A phenylalanine stands on a strand of the target, a transporter from Bacillota, between a threonine and a short glycine-bearing loop. That strand and its neighbors form the surface facing a helical minibinder of 94 residues.

Target sequence: MGFIPQQGPTSPPPSYVPQMSPYAVDLGTISGCLDQYTFIWLNNGDSFWFYLTFVGRTSILGYRFFGGRWNPYTVNLREIISFSCY

Starting binder: VNKKALKKYMELLQSMLALALEVLRAIRNGDSDVRSLAKKFEEMTDEDLDEIERFLDEEEDSASDEEREMIDMMFDFVEFFKSVRRKVKKALKQ

Co-folded model of the target and the binder:
Amino acid sequence: MGFIPQQGPTSPPPSYVPQMSPYAVDLGTISGCLDQYTFIWLNNGDSFWFYLTFVGRTSILGYRFFGGRWNPYTVNLREIISFSCY
Amino acid sequence: VNKKALKKYMELLQSMLALALEVLRAIRNGDSDVRSLAKKFEEMTDEDLDEIERFLDEEEDSASDEEREMIDMMFDFVEFFKSVRRKVKKALKQ
Repeated sequence: MGFIPQQGPTSPPPSYVPQMSPYAVDLGTISGCLDQYTFIWLNNGDSFWFYLTFVGRTSILGYRFFGGRWNPYTVNLREIISFSCY
Repeated sequence: VNKKALKKYMELLQSMLALALEVLRAIRNGDSDVRSLAKKFEEMTDEDLDEIERFLDEEEDSASDEEREMIDMMFDFVEFFKSVRRKVKKALKQ
């Protein structure tokens, strides 16, 4: 019997919230955050830790951390104001 | 645009996402059941991705702006799943 996918990264994200850059962010550079904890700020005021797995032409795919666990999630690039990863 | 088919295919792609993500993590981490997960993913996506891609190619010319945004996201899903399938085929070689 195969395991059902139930979790993303083995560790929770960092406990801190990064400071959003005061400068415009080039979303074309977001692929530099592949396979990293990436903090995302959306134009609707939401912000969250994301684990970046795939960068498409119009969206990113991966996991969003909420409810104490990593959840599969998709984010439209048009909605992203800024991002930060290490 | 065939709205019923668009909704059906979007739901199908969304149902594949969790498995695709876990397959990639299992391959990356060398989990002991990676072969089982990879086989499930390969079976789930066999032929469906080509069918969905053909549908999207046919429908995008007649799509409204709202439908176009959804179709663009669906193309990203398809491309992601194809990349996972390639990694799976590599992982199952031995």

Every structure here is computed, and every outcome is inferred from those structures, with nothing measured. The binder begins with Leu17 and Leu21 of helix 1, and Phe77 and Phe80 of helix 4, lying against the target's strands, while its Asp76 meets the loop. Each step makes two swaps in the parent, the best design so far. Swapped residues always belong to the binder, and the residues they contact belong to the target.

The first step puts arginine in place of Asp76 and isoleucine in place of Glu79, and is expected to hurt badly. The parent's Asp76 hydrogen-bonds to the backbone of the target's Arg57, Thr58 and Ser59, and to the latter two side chains, while Glu79 rests on Phe54. The variant has no reliable placement. A long, positive arginine probably cannot replace a compact hydrogen-bond acceptor, though the isoleucine may share the blame.

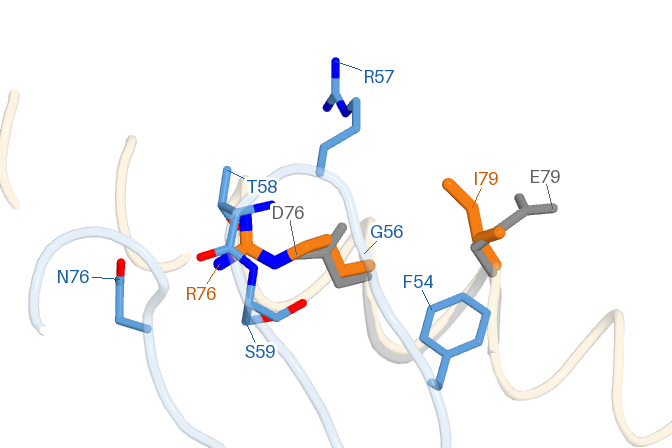
Arg76 and Ile79 laid onto the parent's pose near Phe54 and Gly56 to Ser59, with old side chains gray, new ones orange and target residues blue. Throughout, dashed lines are the polar contacts of just the one model drawn; only those that persist from model to model count as bonds in the text.

Phenylalanine in place of Leu17, with alanine in place of Arg28, is expected to help. The leucine touches the target's Leu61 and Pro72, and the broader ring reaches Tyr73 and Thr74 as well. That coverage plausibly outweighs losing Arg28's salt bridge to Asp35 and the binder's Met73 contact with Thr74, although neither swap is tested alone. This design becomes the parent.

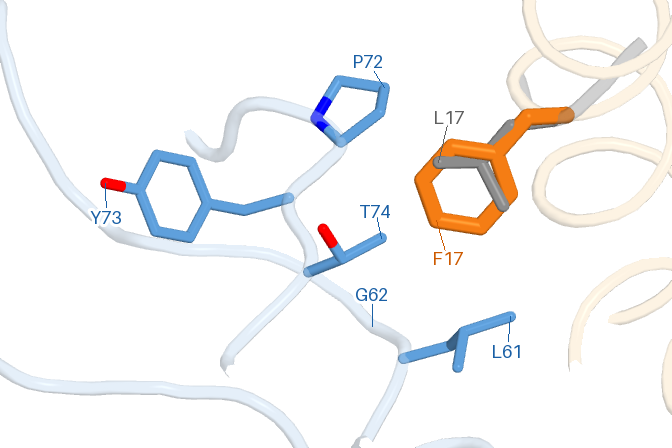
Phenylalanine in place of Leu17, beside the target's Leu61, Pro72, Tyr73 and Thr74.

Next come serine in place of Asp33 and tryptophan in place of Phe80, with a large predicted cost. Asp33 sits in a binder loop without a lasting target contact, whereas Phe80 nestles against Thr53, Phe54 and Leu61. The variant cannot be placed with confidence, perhaps because the double ring fits that spot poorly.

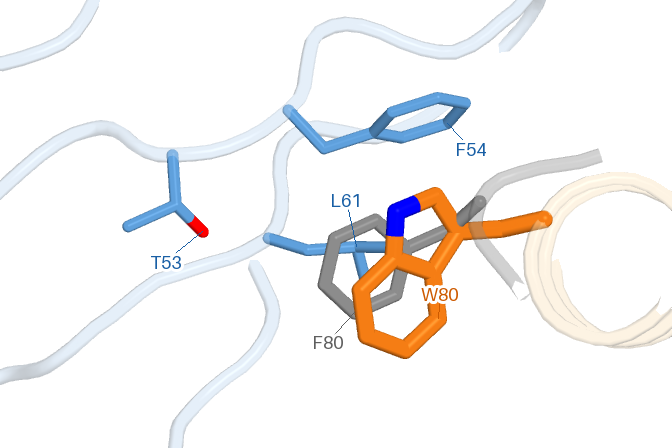
Tryptophan in place of Phe80, with the target's Thr53, Phe54 and Leu61.

Glutamate in place of Arg68 and alanine in place of Phe80 are expected to hurt severely. The first swap removes a positive charge near the target's Arg57, which ought to be welcome, but forms no stable contact. Ala80 keeps only Phe54, giving up Thr53 and Leu61. Lost hydrophobic packing is the likelier cause.

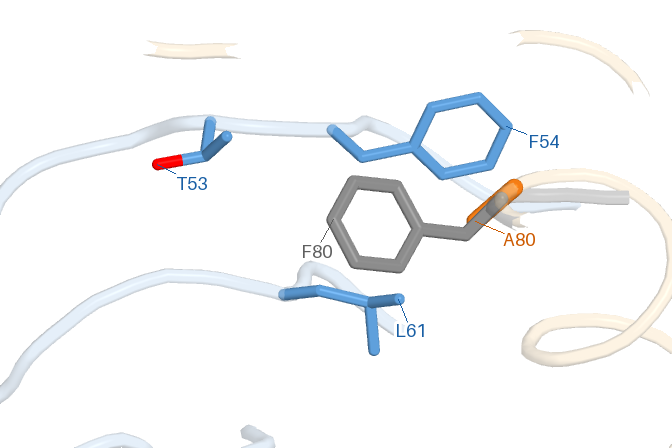
Alanine in place of Phe80, with the target's Thr53, Phe54 and Leu61.

With valine in place of Glu22 and alanine in place of Ser83, predicted binding hardly moves, and the parent stays. Glu22 only grazes the target's Pro5, Gln6 and Tyr63, and valine similarly grazes Gln7 and Tyr63. Either residue at 83 just brushes Phe54, so there seems little to lose.

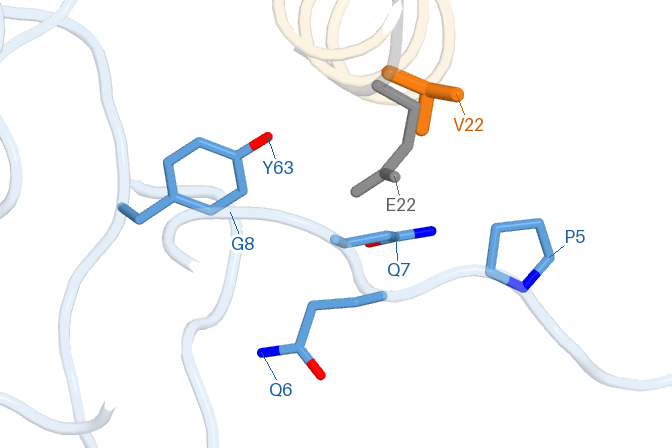
Valine in place of Glu22, near the target's Pro5 to Gly8 and Tyr63.

Lysine in place of Glu69, together with tryptophan in place of Phe80, should hurt greatly. Glu69 forms a salt bridge with the target's Arg78, and lysine would bring like charges together. No trustworthy pose emerges. Tryptophan at 80 has already accompanied a steep drop, so the charge reversal's own cost is unknown.

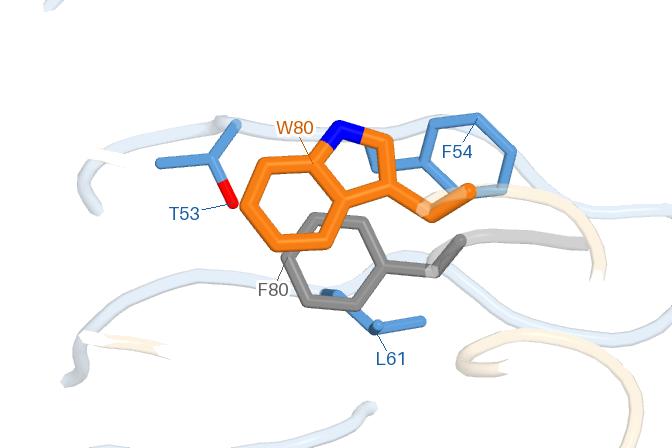
Tryptophan in place of Phe80, alongside the target's Thr53, Phe54 and Leu61.

A heavy loss is also predicted for arginine in place of Glu22 with alanine in place of Phe80. The model finds no dependable arrangement on the target. Since Glu22 makes only glancing contacts, suspicion again falls on removing the ring from Thr53, Phe54 and Leu61.

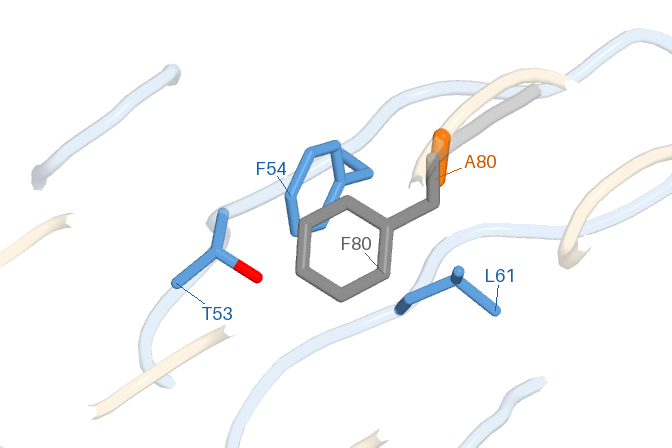
Alanine in place of Phe80, alongside the target's Thr53, Phe54 and Leu61.

Histidine in place of Phe17 and isoleucine in place of Phe80 are expected to hurt. The binder takes a different pose, in which His17 trades the packing across Leu61, Pro72, Tyr73 and Thr74 for a hydrogen bond to Thr74. Ile80 holds Phe54 and Leu61 but misses Thr53. A polar bond apparently does not repay the reduced nonpolar contact.

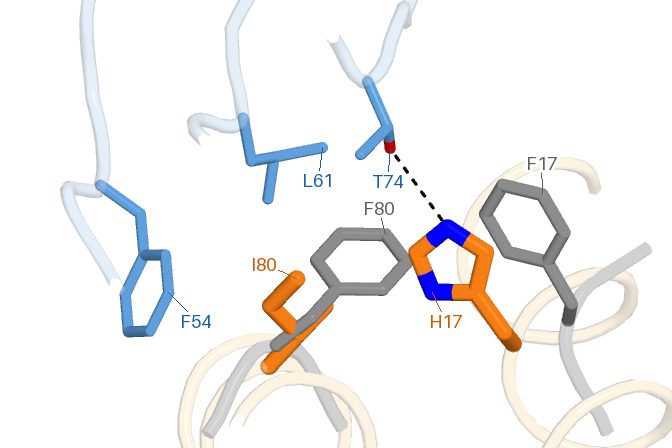
His17 and Ile80 near the target's Phe54, Leu61 and Thr74, with the old binder laid onto the new pose.

The following step, threonine in place of Arg25 and histidine in place of Asp76, is expected to do serious harm. Arg25 merely leans on the target's Gly8, while Asp76 ties down the loop from Gly56 to Ser59. The variant's position is left uncertain. Histidine, bulkier and lacking the negative charge, probably cannot reproduce the carboxylate's hydrogen bonds.

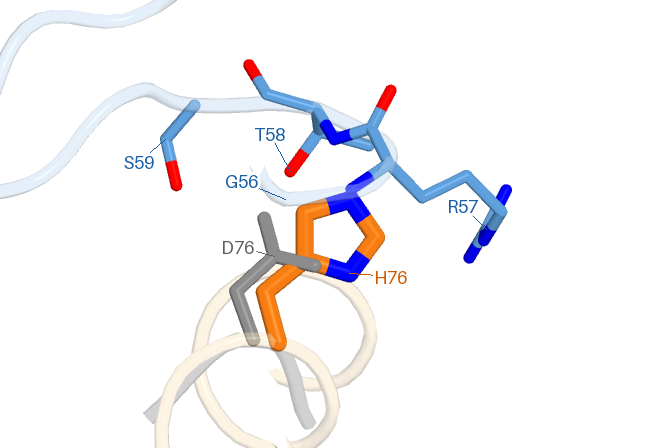
Histidine in place of Asp76, laid onto the parent's pose beside the target's Gly56 to Ser59.

Phenylalanine in place of Glu22 and tyrosine in place of Asp72 make no appreciable difference to the prediction. Phe22 only skims Gln6 and Tyr63. Tyr72 still lies against Thr58 but gives up the salt bridge that Asp72 makes with Arg57 in this parent, suggesting that the bridge is dispensable.

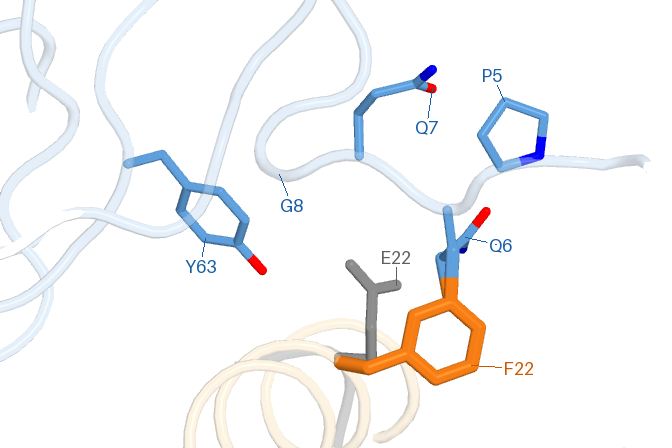
Phenylalanine in place of Glu22, near the target's Pro5 to Gly8 and Tyr63.

Aspartate in place of Glu22, paired with alanine in place of Arg25, is expected neither to help nor to hurt. The shorter acid stays in faint contact with Gln6 and Tyr63, and Ala25 lets go of Gly8. The target's N-terminal stretch seems to offer little grip here.

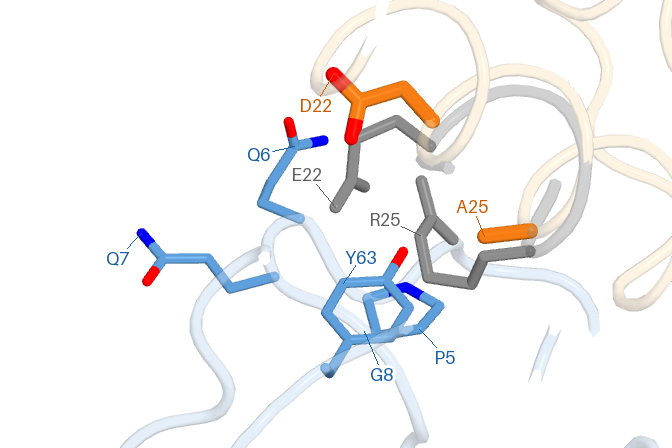
Asp22 and Ala25 replacing glutamate and arginine, near the target's Pro5 to Gly8 and Tyr63.

Predicted binding also holds level with leucine in place of Glu22 and tryptophan in place of Asp72. Leu22 settles against Gln7, and Trp72 keeps Thr58 while losing the bridge to Arg57. Extra hydrophobic bulk brings no net gain, perhaps because these partners are polar.

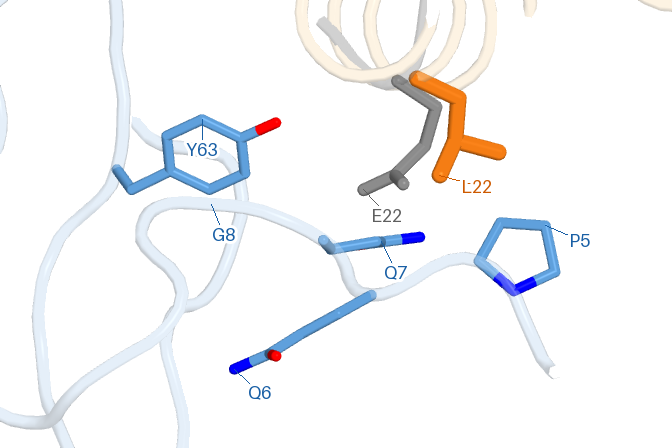
Leucine in place of Glu22, near the target's Pro5 to Gly8 and Tyr63.

Valine in place of Leu21, with aspartate in place of Glu22, is expected to hurt. Leu21 spans Thr53, Gly62, Tyr63 and Pro72 and makes a backbone hydrogen bond with Tyr63, while the shorter valine only rests on Tyr63. The pose shifts, and the binder's Phe17 leaves Pro72, Tyr73 and Thr74 for Thr53, Gly62 and Tyr63. Asp22 gains Phe3, Pro5 and a hydrogen bond to Gln6's backbone. Because Asp22 was tolerated earlier, valine is the likelier cause.

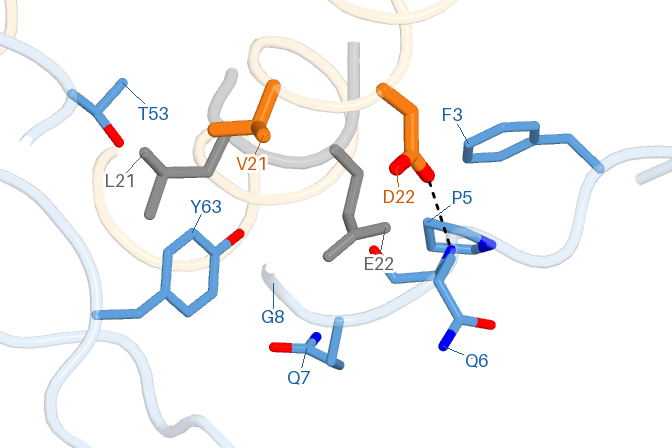
Val21 and Asp22 replacing leucine and glutamate, near the target's Phe3, Pro5, Gln6, Thr53 and Tyr63.

Tryptophan in place of Gln14 and histidine in place of Phe81 are expected to help, giving a new parent. Gln14 has no lasting contact, but Trp14 lies against the target's Pro72, and aromatic rings often pair well with proline. Neither residue at 81 engages the target steadily. Elsewhere, the binder's Met73 regains Thr74 and its Ser83 settles onto Phe54. The tryptophan is the more obvious contributor, though it is not isolated.

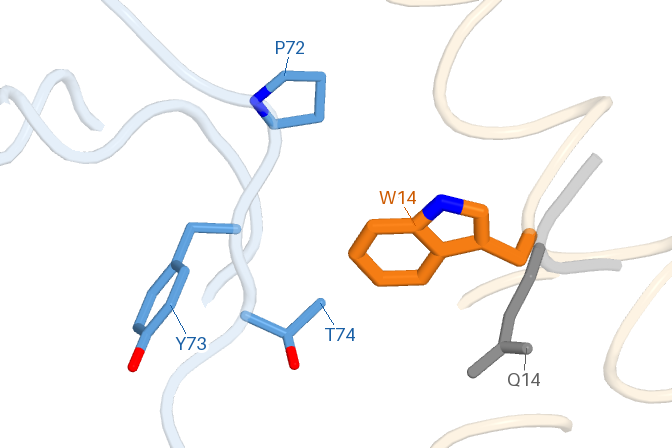
Tryptophan in place of Gln14, beside the target's Pro72, Tyr73 and Thr74.

Little change is expected from lysine in place of Ala28 and glycine in place of Asp61, so the parent stands. Lys28 adds a hydrogen bond to the target's Tyr51, and the binder's position 61, in helix 3, remains out of steady contact. A bond from a flexible side chain may barely beat one to water.

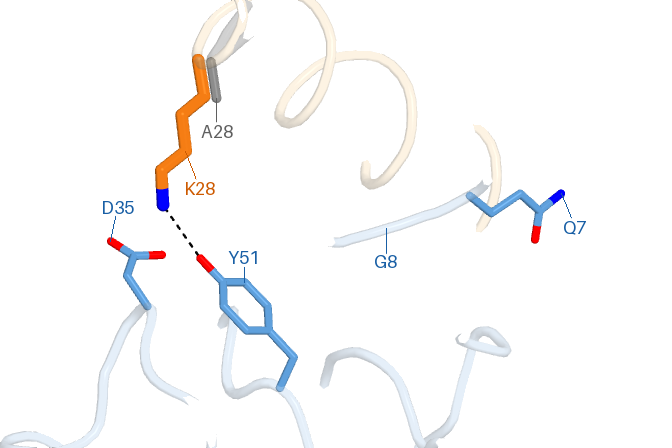
Lysine in place of Ala28, near the target's Asp35 and Tyr51.

Aspartate in place of Glu79 and tyrosine in place of Ser83 leave the prediction essentially unchanged. Both positions still touch Phe54, and Asp79 adds a salt bridge to Arg57. The contacts do not explain why this brings no gain.

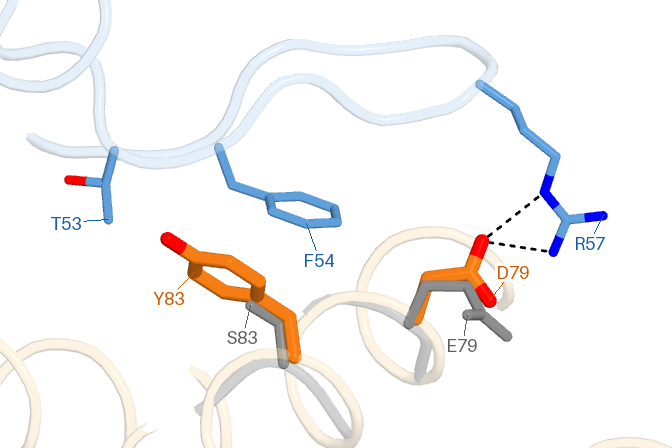
Asp79 and Tyr83 replacing glutamate and serine, beside the target's Thr53, Phe54 and Arg57.

For alanine in place of Glu22 and aspartate in place of Ser83, the expected effect is negligible. Ala22 brushes Pro5 as well as the Tyr63 that glutamate grazes, and Asp83 lies on Phe54 as serine does. Neither position appears selective.

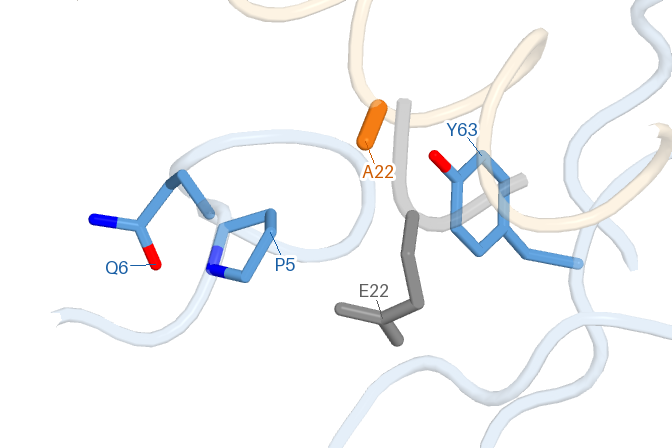
Alanine in place of Glu22, near the target's Pro5, Gln6 and Tyr63.

The best design overall carries Trp14, Phe17, Ala28 and His81. It is predicted to bind far better than the starting binder, with a confidently modelled interface.

Final binder: VNKKALKKYMELLWSMFALALEVLRAIANGDSDVRSLAKKFEEMTDEDLDEIERFLDEEEDSASDEEREMIDMMFDFVEFHKSVRRKVKKALKQ

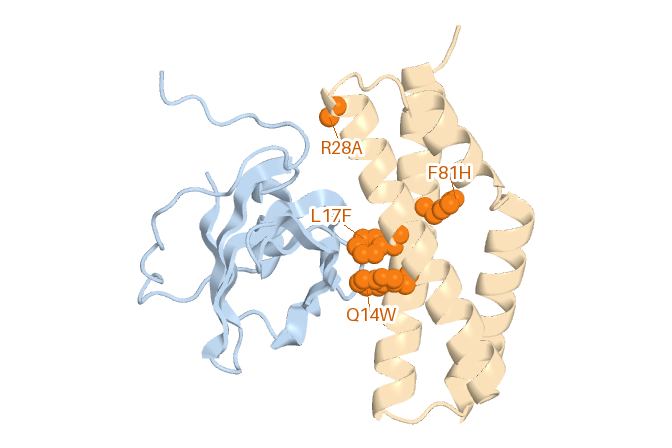
The final complex, with the target pale blue, the binder pale orange and side chains that differ from the start as orange spheres.

Against this target, the predictions favor broad nonpolar packing beside one compact polar anchor. On the binder's helix 1, that means tryptophan at 14 against the target's Pro72, phenylalanine at 17 across Leu61 to Thr74, and leucine at 21 reaching Thr53 and Tyr63. On helix 4, it means phenylalanine at 80 over Thr53, Phe54 and Leu61, and aspartate at 76 hydrogen-bonded to Arg57, Thr58 and Ser59. The binder's Met73 and Phe77 add packing and its Glu69 pairs with the target's Arg78, though their separate worth is untested. Binder positions 22, 72 and 83 accept varied side chains with little predicted effect. The models argue against larger or smaller residues at 80, arginine or histidine at 76, a shorter branch at 21, and trading hydrophobic coverage for an isolated polar contact.